Substitutions in a nanobody against crotonobetaine/carnitine-CoA ligase

The target is crotonobetaine/carnitine-CoA ligase from Enterobacteriaceae.

Target sequence: MAGCIPAIPDTATKKAFFIFVDRRCNMIKRGGENVSCVELENIIATHPKIQDIVVVGIKDSIRDEAIKAFVVLNEGETLSEEEFFRFCEQNMAKFKVPSYLEIRKDLPRNCSGKIIRKNLK

Starting nanobody, numbered sequentially: QVKLEESGGGLVQAGGSLRLSCAASGSIDRITFMGWFRQAPGKEREFVADILGNSDSTYYADSVKGRFTIYRDNYKNTVYLQMNSLKPEDTAVYYCNANTSRYNLDYWGQGTQVTVSS

In silico complex, binder last:
Amino acid sequence: MAGCIPAIPDTATKKAFFIFVDRRCNMIKRGGENVSCVELENIIATHPKIQDIVVVGIKDSIRDEAIKAFVVLNEGETLSEEEFFRFCEQNMAKFKVPSYLEIRKDLPRNCSGKIIRKNLK
Amino acid sequence: QVKLEESGGGLVQAGGSLRLSCAASGSIDRITFMGWFRQAPGKEREFVADILGNSDSTYYADSVKGRFTIYRDNYKNTVYLQMNSLKPEDTAVYYCNANTSRYNLDYWGQGTQVTVSS
């Protein structure tokens, strides 16, 4: 189980162990609206070409955060930005549609299956 | 491409009212937010109010809440900012902004001056 970190958080004594738990983004704030990362991930995962999906907020100088989707496709599939954005526009309110798409071969997950969000950006 | 045309700025006494207008033209179907920002001399541009492109959901900066109202016309190509109970602190250049979800593109008007005298 090399690379897994199930340990307990460090204490004020600083001699001990430090637990870093990569927490899922729950909400993205954009222009006064809250957008659920899980809601978007669940919708996008219904696309027949998509194997895995993570939605994150990234810094935006104007409206708090912008929405970025990281997608892994099923083997042998291709997906254009236009096809992806059209799917989102047909399946969610316009303000929830991701601004950016990044298609990847895999997503960085720990041994419990949770996304290591600091390795996405 | 989106073009934004602002109007309605001017000089007004404290306690008075003004209505700003912002007409959007061009590829407006993808606009997700329209809103107003302002910049006073020597300060950074700051948020004032937002309205969602496909609904009447609105959001205001605390400094203007209760005094300013953002709304749009029935054809959804013009956004208004009704400014009541104006204070000298509201003096600024007011900029209309439009933003898209896809690609996070921001469009800006040229700005309209609002001056509130005491």
């Amino acid at each position: 189980m090399a690379g897994c970190i199930p340990a307990i958080p460090d204490t004020a004594t600083k001699k001990a162990f430090f637990i870093f738990v990569d927490r899922r983004c729950n909400m993205i704030k954009r222009g006064g609206e809250n957008v659920s990362c899980v809601e978007l991930e669940n919708i996008i995962a219904t696309h027949p070409k998509i194997q895995d999906i993570v939605v994150v907020g990234i810094k935006d100088s104007i409206r708090d955060e912008a929405i970025k989707a990281f997608v892994v496709l099923n083997e042998g599939e291709t997906l254009s930005e236009e096809e992806f954005f059209r799917f989102c526009e047909q399946n969610m309110a316009k303000f929830k549609v991701p601004s950016y798409l990044e298609i990847r071969k895999d997503l960085p997950r720990n041994c419990s299956g949770k996304i290591i969000r600091k390795n996405l950006k | 491409q989106v073009k934004l045309e602002e109007s309605g700025g001017g000089l007004v006494q404290a306690g008075g009212s003004l209505r700003l207008s912002c007409a959007a033209s061009g590829s407006i179907d993808r606009i997700t937010f329209m809103g107003w920002f302002r910049q006073a001399p020597g300060k950074e541009r700051e948020f004032v109010a937002d309205i969602l492109g496909n609904s009447d959901s609105t959001y205001y900066a605390d400094s203007v809440k209760g005094r300013f109202t953002i709304y749009r016309d029935n054809y959804k190509n013009t956004v208004y900012l009704q400014m009541n109970s104006l204070k000298p602190e509201d003096t600024a250049v007011y900029y209309c902004n439009a933003n898209t979800s896809r690609y996070n593109l921001d469009y800006w008007g040229q700005g309209t001056q609002v001056t509130v005298s005491s």

Nothing here rests on measurement; every structure and effect is a prediction.

1. In CDR1, p.Ile31Glu is predicted to weaken binding sharply. Ile31 only grazes the target's Lys94, and the variant has no reliable pose, so these contacts do not explain the loss. The starting design remains the incumbent, the best design so far.

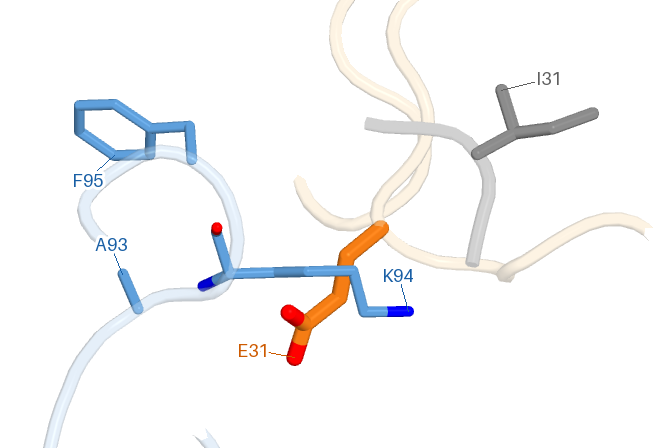
Close-up of p.Ile31Glu on the incumbent's pose near target Lys94 and Phe95, with the old side chain gray, the new one orange and target residues blue. These views use one predicted model apiece and draw its polar contacts as dashes; some don't hold up in repeat predictions, and the text doesn't count them.

2. Following p.Tyr103Gln in CDR3, predicted binding is greatly reduced. Tyr103 hydrogen-bonds to target Glu81, rests against target Phe85 and pairs backbones with target Ser99. The variant cannot be placed with confidence, suggesting that glutamine's polar tip is no replacement for the aromatic ring. Tyrosine stays.

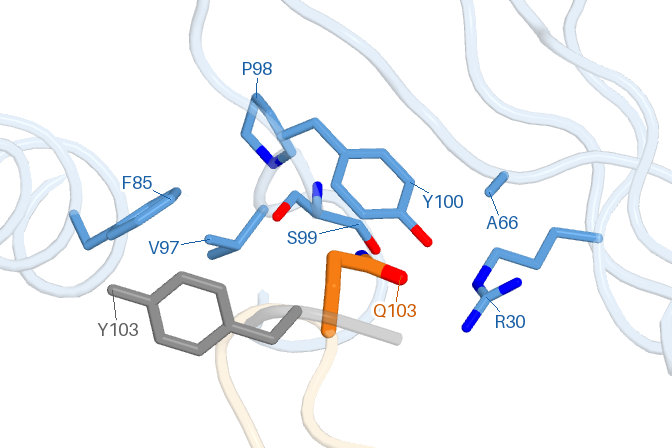
p.Tyr103Gln on the incumbent's pose, with target Phe85, Ser99 and Tyr100.

3. For the CDR2 variant p.Asp50Tyr with p.Leu52Ala, predicted affinity declines steeply. In the incumbent, Asp50 forms a salt bridge with target Arg63, while Leu52 lies against target Glu33 and Phe95. No dependable pose emerges. Losing either the charge or the hydrophobic bulk could be responsible, and neither substitution is kept.

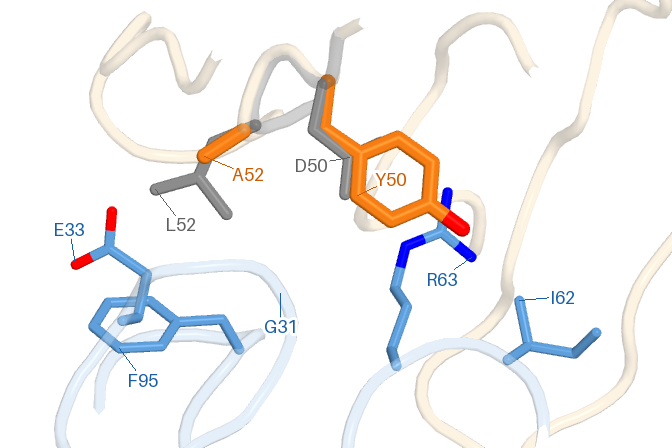
p.Asp50Tyr and p.Leu52Ala on the incumbent's pose, with target Glu33, Arg63 and Phe95.

4. Together, p.Ser101Lys and p.Tyr103Leu in CDR3 severely weaken modelled binding, leaving the pose uncertain. Ser101 hydrogen-bonds to the backbone of target Lys94, touches target Val97 and bonds through its own backbone to target Ser99. Lysine may be too long for that space, but removing Tyr103 could suffice, as variant 2 suggests. Both are dropped.

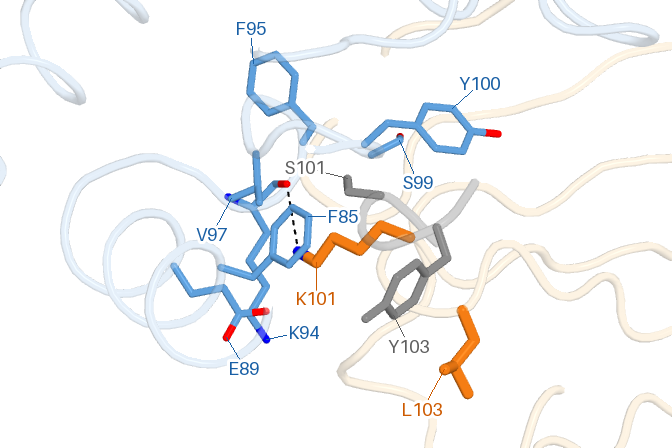
p.Ser101Lys and p.Tyr103Leu, with target Phe85, Lys94, Val97 and Ser99.

5. With p.Ser57Tyr in CDR2, predicted binding is much reduced. Ser57 hydrogen-bonds to target Glu33, whereas the variant finds no convincing pose. Tyrosine also has a hydroxyl, but its rigid ring may hold that group in the wrong place. The incumbent stands.

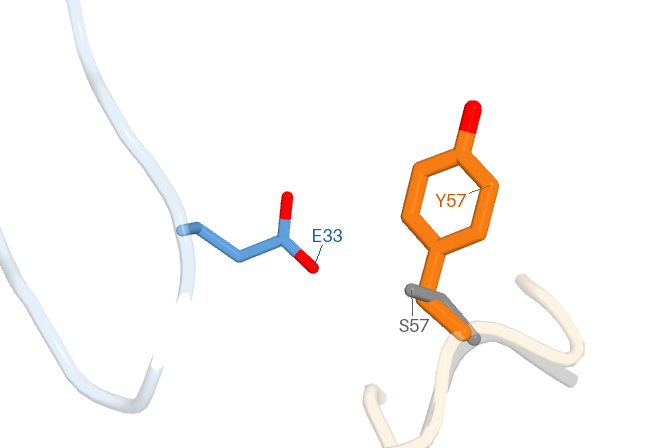
p.Ser57Tyr on the incumbent's pose, beside target Glu33.

6. For p.Asn97Gly with p.Asp106Leu in CDR3, computed affinity falls markedly, and the pose is unresolved. Both original residues engage target Arg63, Asn97 by a hydrogen bond and Asp106 by a salt bridge, although Asp106 also sits near the like-charged target Asp60. Stripping both polar groups may leave the arginine poorly accommodated. The pair is discarded.

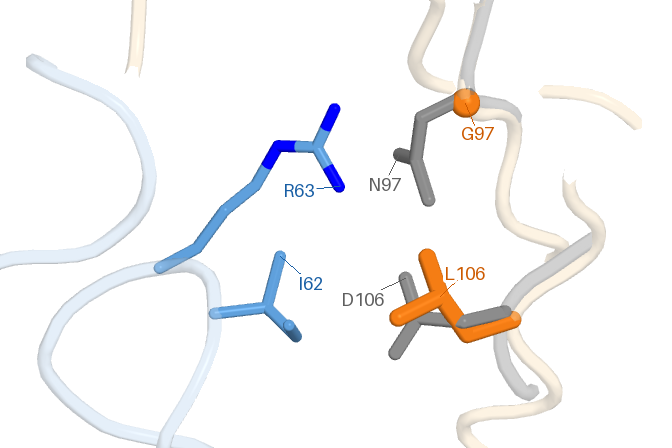
p.Asn97Gly and p.Asp106Leu on the incumbent's pose, with target Ile62 and Arg63.

7. In CDR2, p.Ser57Lys strengthens predicted binding. Serine's hydrogen bond to target Glu33 becomes a salt bridge with added packing, and the binder's Tyr59 now also touches and hydrogen-bonds to that glutamate. A flexible, positive side chain apparently suits this acidic spot better than the tyrosine of variant 5. This variant becomes the incumbent.

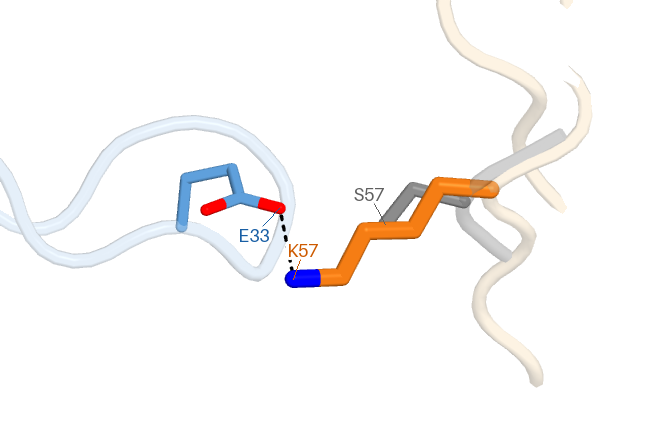
p.Ser57Lys beside target Glu33.

8. Following p.Asp29Glu in CDR1, predicted binding is essentially unaltered. Either residue hydrogen-bonds to target Lys94 through its own backbone, which probably explains why side-chain length matters little. The binder's Ser101 loses its contact with target Val97 at no evident cost. The substitution is not adopted.

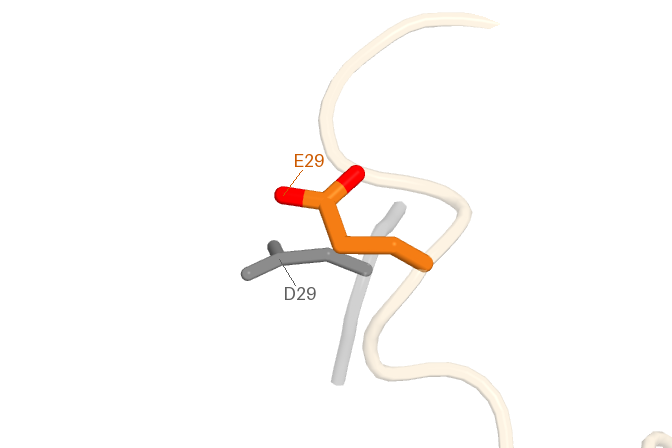
p.Asp29Glu, with no target residue close enough to be drawn.

9. For the CDR2 variant p.Asp50Ile with p.Tyr59Trp, modelled affinity declines sharply, with no trustworthy pose. Isoleucine cannot reproduce Asp50's salt bridge to target Arg63. Tryptophan may fit poorly where Tyr59 covers target Gly32 and hydrogen-bonds to target Glu33. As in variant 3, Asp50 is implicated but not tested alone. Neither is retained.

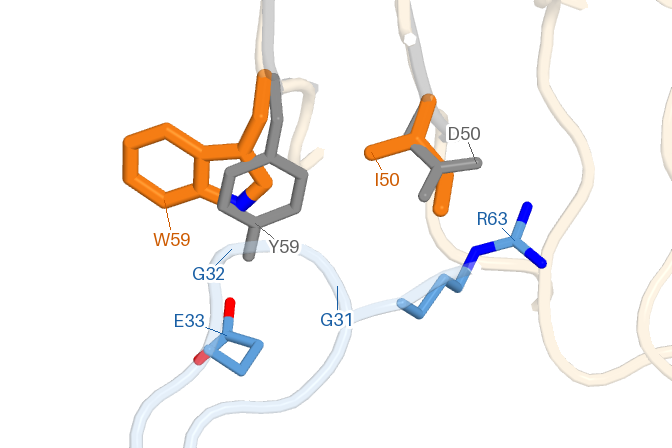
p.Asp50Ile and p.Tyr59Trp on the incumbent's pose, with target Gly32, Glu33 and Arg63.

10. In CDR3, p.Asn99Gln weakens predicted binding. Glutamine keeps asparagine's hydrogen bond to target Arg30, adds one to target Asp60 and touches target Arg63. Nearby, however, the binder's Ser101 loses its side-chain contacts with target Lys94 and Val97, and the binder's Asn104 trades a hydrogen bond to target Tyr100 for one to target Ser99. The extra methylene seems to shift the loop, costing more than the new contacts return. Asparagine stays.

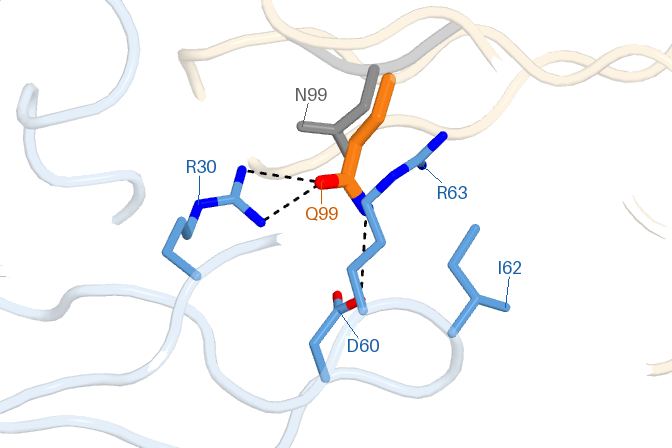
p.Asn99Gln, with target Arg30, Asp60 and Arg63.

11. Following p.Asp29Ser in CDR1 and p.Asp106Asn in CDR3, predicted binding is enhanced. Ser29 preserves the backbone hydrogen bond to target Lys94. Asn106 gives up the salt bridge to target Arg63, but escapes the like charge of target Asp60 and settles against target Ile62. Relief of that repulsion is a plausible cause, though neither substitution is isolated. The gain comes despite the binder's Asn104 losing its hydrogen bond to target Tyr100. Both join the incumbent.

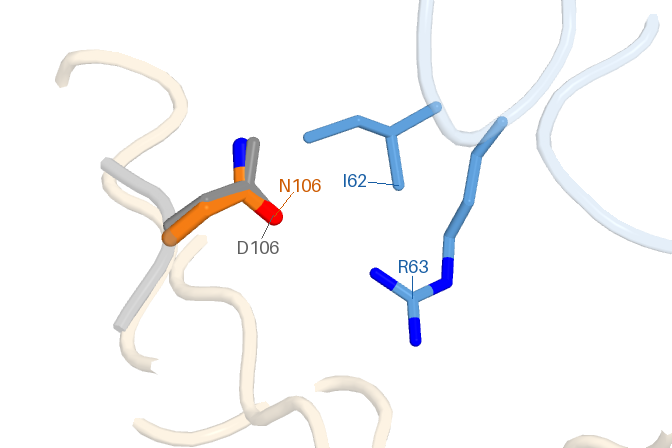
p.Asp106Asn, with target Ile62 and Arg63.

12. For p.Asn54Gln in CDR2 with p.Asn97Arg in CDR3, computed affinity drops heavily. Asn54 only brushes target Lys94, whereas Asn97 hydrogen-bonds to target Arg63. The variant has no secure pose. Placing one arginine against another is the likelier problem, although the two effects cannot be separated. The incumbent is unchanged.

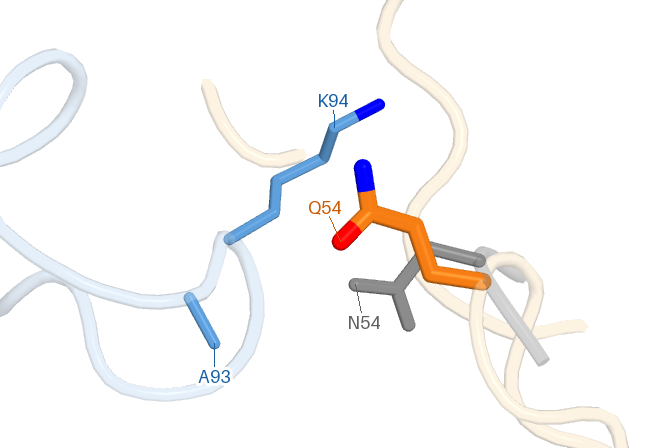
p.Asn54Gln on the incumbent's pose, near target Ala93 and Lys94.

13. In CDR2, p.Leu52Arg greatly weakens predicted binding. Leucine nestles against target Glu33 and Phe95. Arginine still touches Phe95, and adds a salt bridge to Glu33 and a hydrogen bond to the backbone of target Gly31, while the binder's Tyr103 loses packing against target Glu81. These contacts do not account for so large a loss. Perhaps burying a charge here, with the binder's Lys57 already serving Glu33, is too costly. Leucine stays.

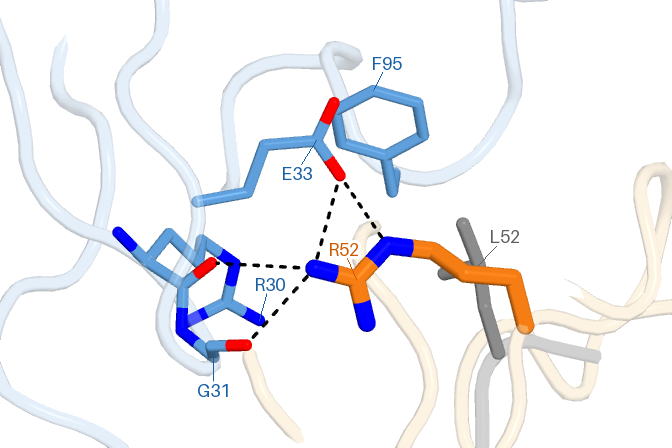
p.Leu52Arg, with target Gly31, Glu33 and Phe95.

14. With p.Arg30Ser in CDR1 and p.Asn54Asp in CDR2, predicted binding is enhanced. The binder's Arg30 skims target Glu89 and Lys94, and serine makes no lasting contact. Asp54, like asparagine, only just reaches target Lys94. The contacts offer little explanation, though a less positive surface near that lysine may help. Both substitutions are carried forward in the new incumbent.

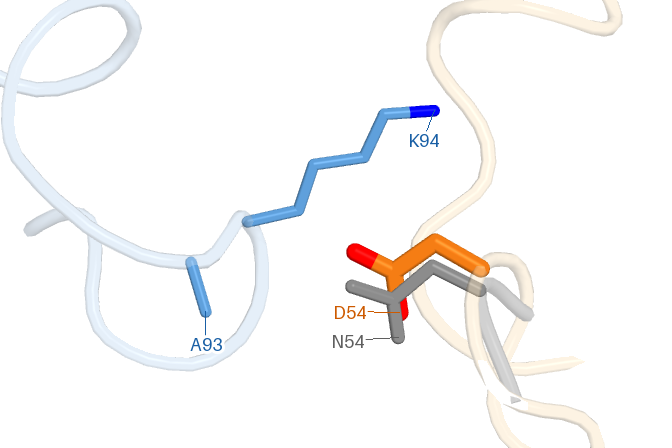
p.Asn54Asp near target Ala93 and Lys94.

15. For the CDR1 variant p.Gly35Lys, predicted affinity declines steeply. Gly35 hardly touches target Arg63, but lysine brings a like charge close to it, and the binder's Phe33 and Asn97 both lose their contacts with that arginine. Glycine probably helps by leaving room, and it is retained.

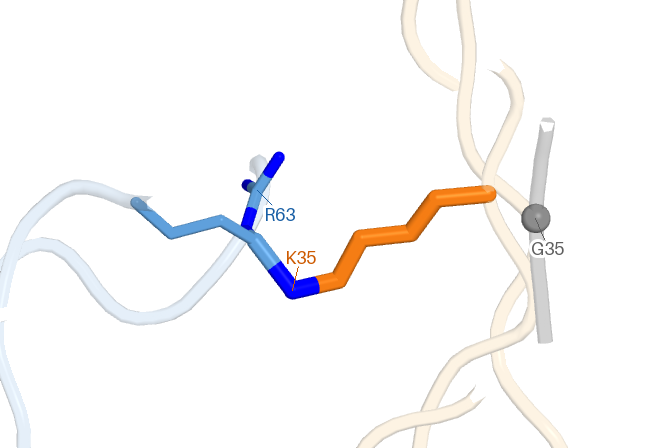
p.Gly35Lys beside target Arg63.

16. In CDR2, p.Tyr59Met leaves modelled binding about the same. Methionine still covers target Gly32 but gives up tyrosine's packing and hydrogen bond with target Glu33. Meanwhile, the binder's Lys57 gains packing against Glu33 and its Asn106 hydrogen-bonds to target Arg63, which may compensate. The tyrosine hydroxyl appears dispensable, but the incumbent keeps its place.

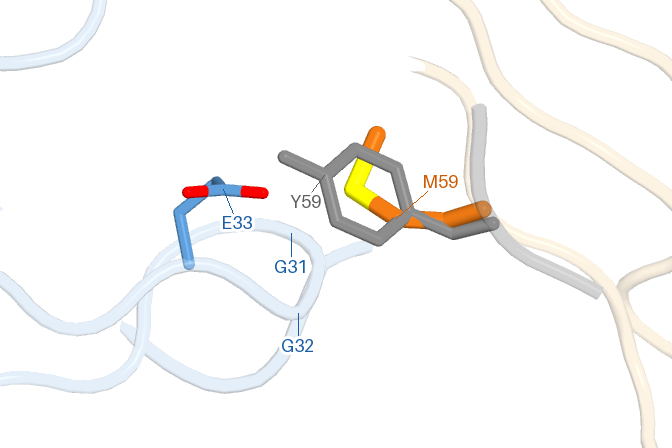
p.Tyr59Met, with target Gly31, Gly32 and Glu33.

17. Following p.Tyr59Val in CDR2 and p.Arg102Asn in CDR3, predicted binding is greatly reduced. The short valine scarcely reaches target Gly31 and Gly32 and loses tyrosine's contacts with target Glu33. Asn102 still touches target Phe85 but forfeits arginine's salt bridges to target Glu82 and Glu89. Either loss could matter, and both substitutions are set aside.

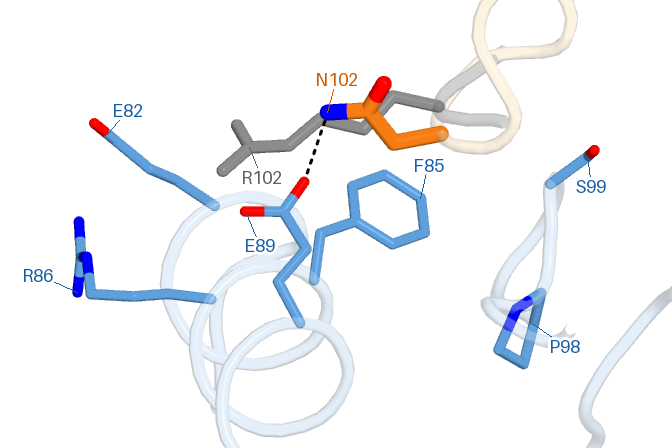
p.Arg102Asn, with target Glu82, Phe85 and Glu89.

The best design overall is variant 14, which carries p.Asp29Ser, p.Arg30Ser, p.Asn54Asp, p.Ser57Lys and p.Asp106Asn. It is predicted to bind far better than the starting nanobody, with a confidently modelled interface.

Final sequence: QVKLEESGGGLVQAGGSLRLSCAASGSISSITFMGWFRQAPGKEREFVADILGDSDKTYYADSVKGRFTIYRDNYKNTVYLQMNSLKPEDTAVYYCNANTSRYNLNYWGQGTQVTVSS

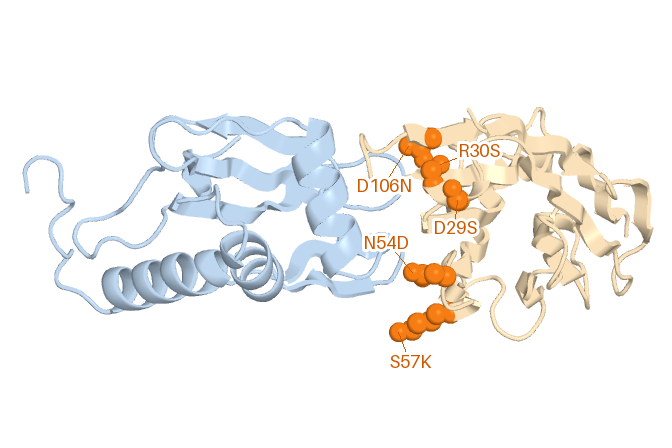
The whole final complex, with the target pale blue, the binder pale orange and side chains that differ from the start as orange spheres.

The predictions favor a binder that preserves its CDR3 contacts. Aromatic Tyr103 meets target Glu81 and Phe85, positive Arg102 spans target Glu82 and Glu89, and small, polar Ser101 fits beside target Lys94 and Val97. The binder's Asn99 and Asn104 hydrogen-bond to target Arg30, and the shorter amide is preferred at position 99. Of these, only Tyr103 and Asn99 are tested singly.

Around target Arg63, the favored binder residues are acidic Asp50, neutral polar Asn97 and a space-leaving Gly35. Asn106, uncharged near target Asp60, joins the binder's Phe37 and Trp108 against target Ile62. Target Phe95 is covered by the binder's Thr32, Phe33 and hydrophobic Leu52. Target Glu33 is best met by a flexible positive side chain at binder position 57, with tyrosine or methionine at 59 covering target Gly32. Binder position 29 works through its backbone and accepts several side chains.

The predictions argue against positive charge near target Arg63 or at binder position 52, tyrosine at 57, glutamate at 31 and loss of the ring at 103. They also caution against judging a substitution by its new contacts alone, since an added salt bridge or hydrogen bond can accompany weaker predicted binding.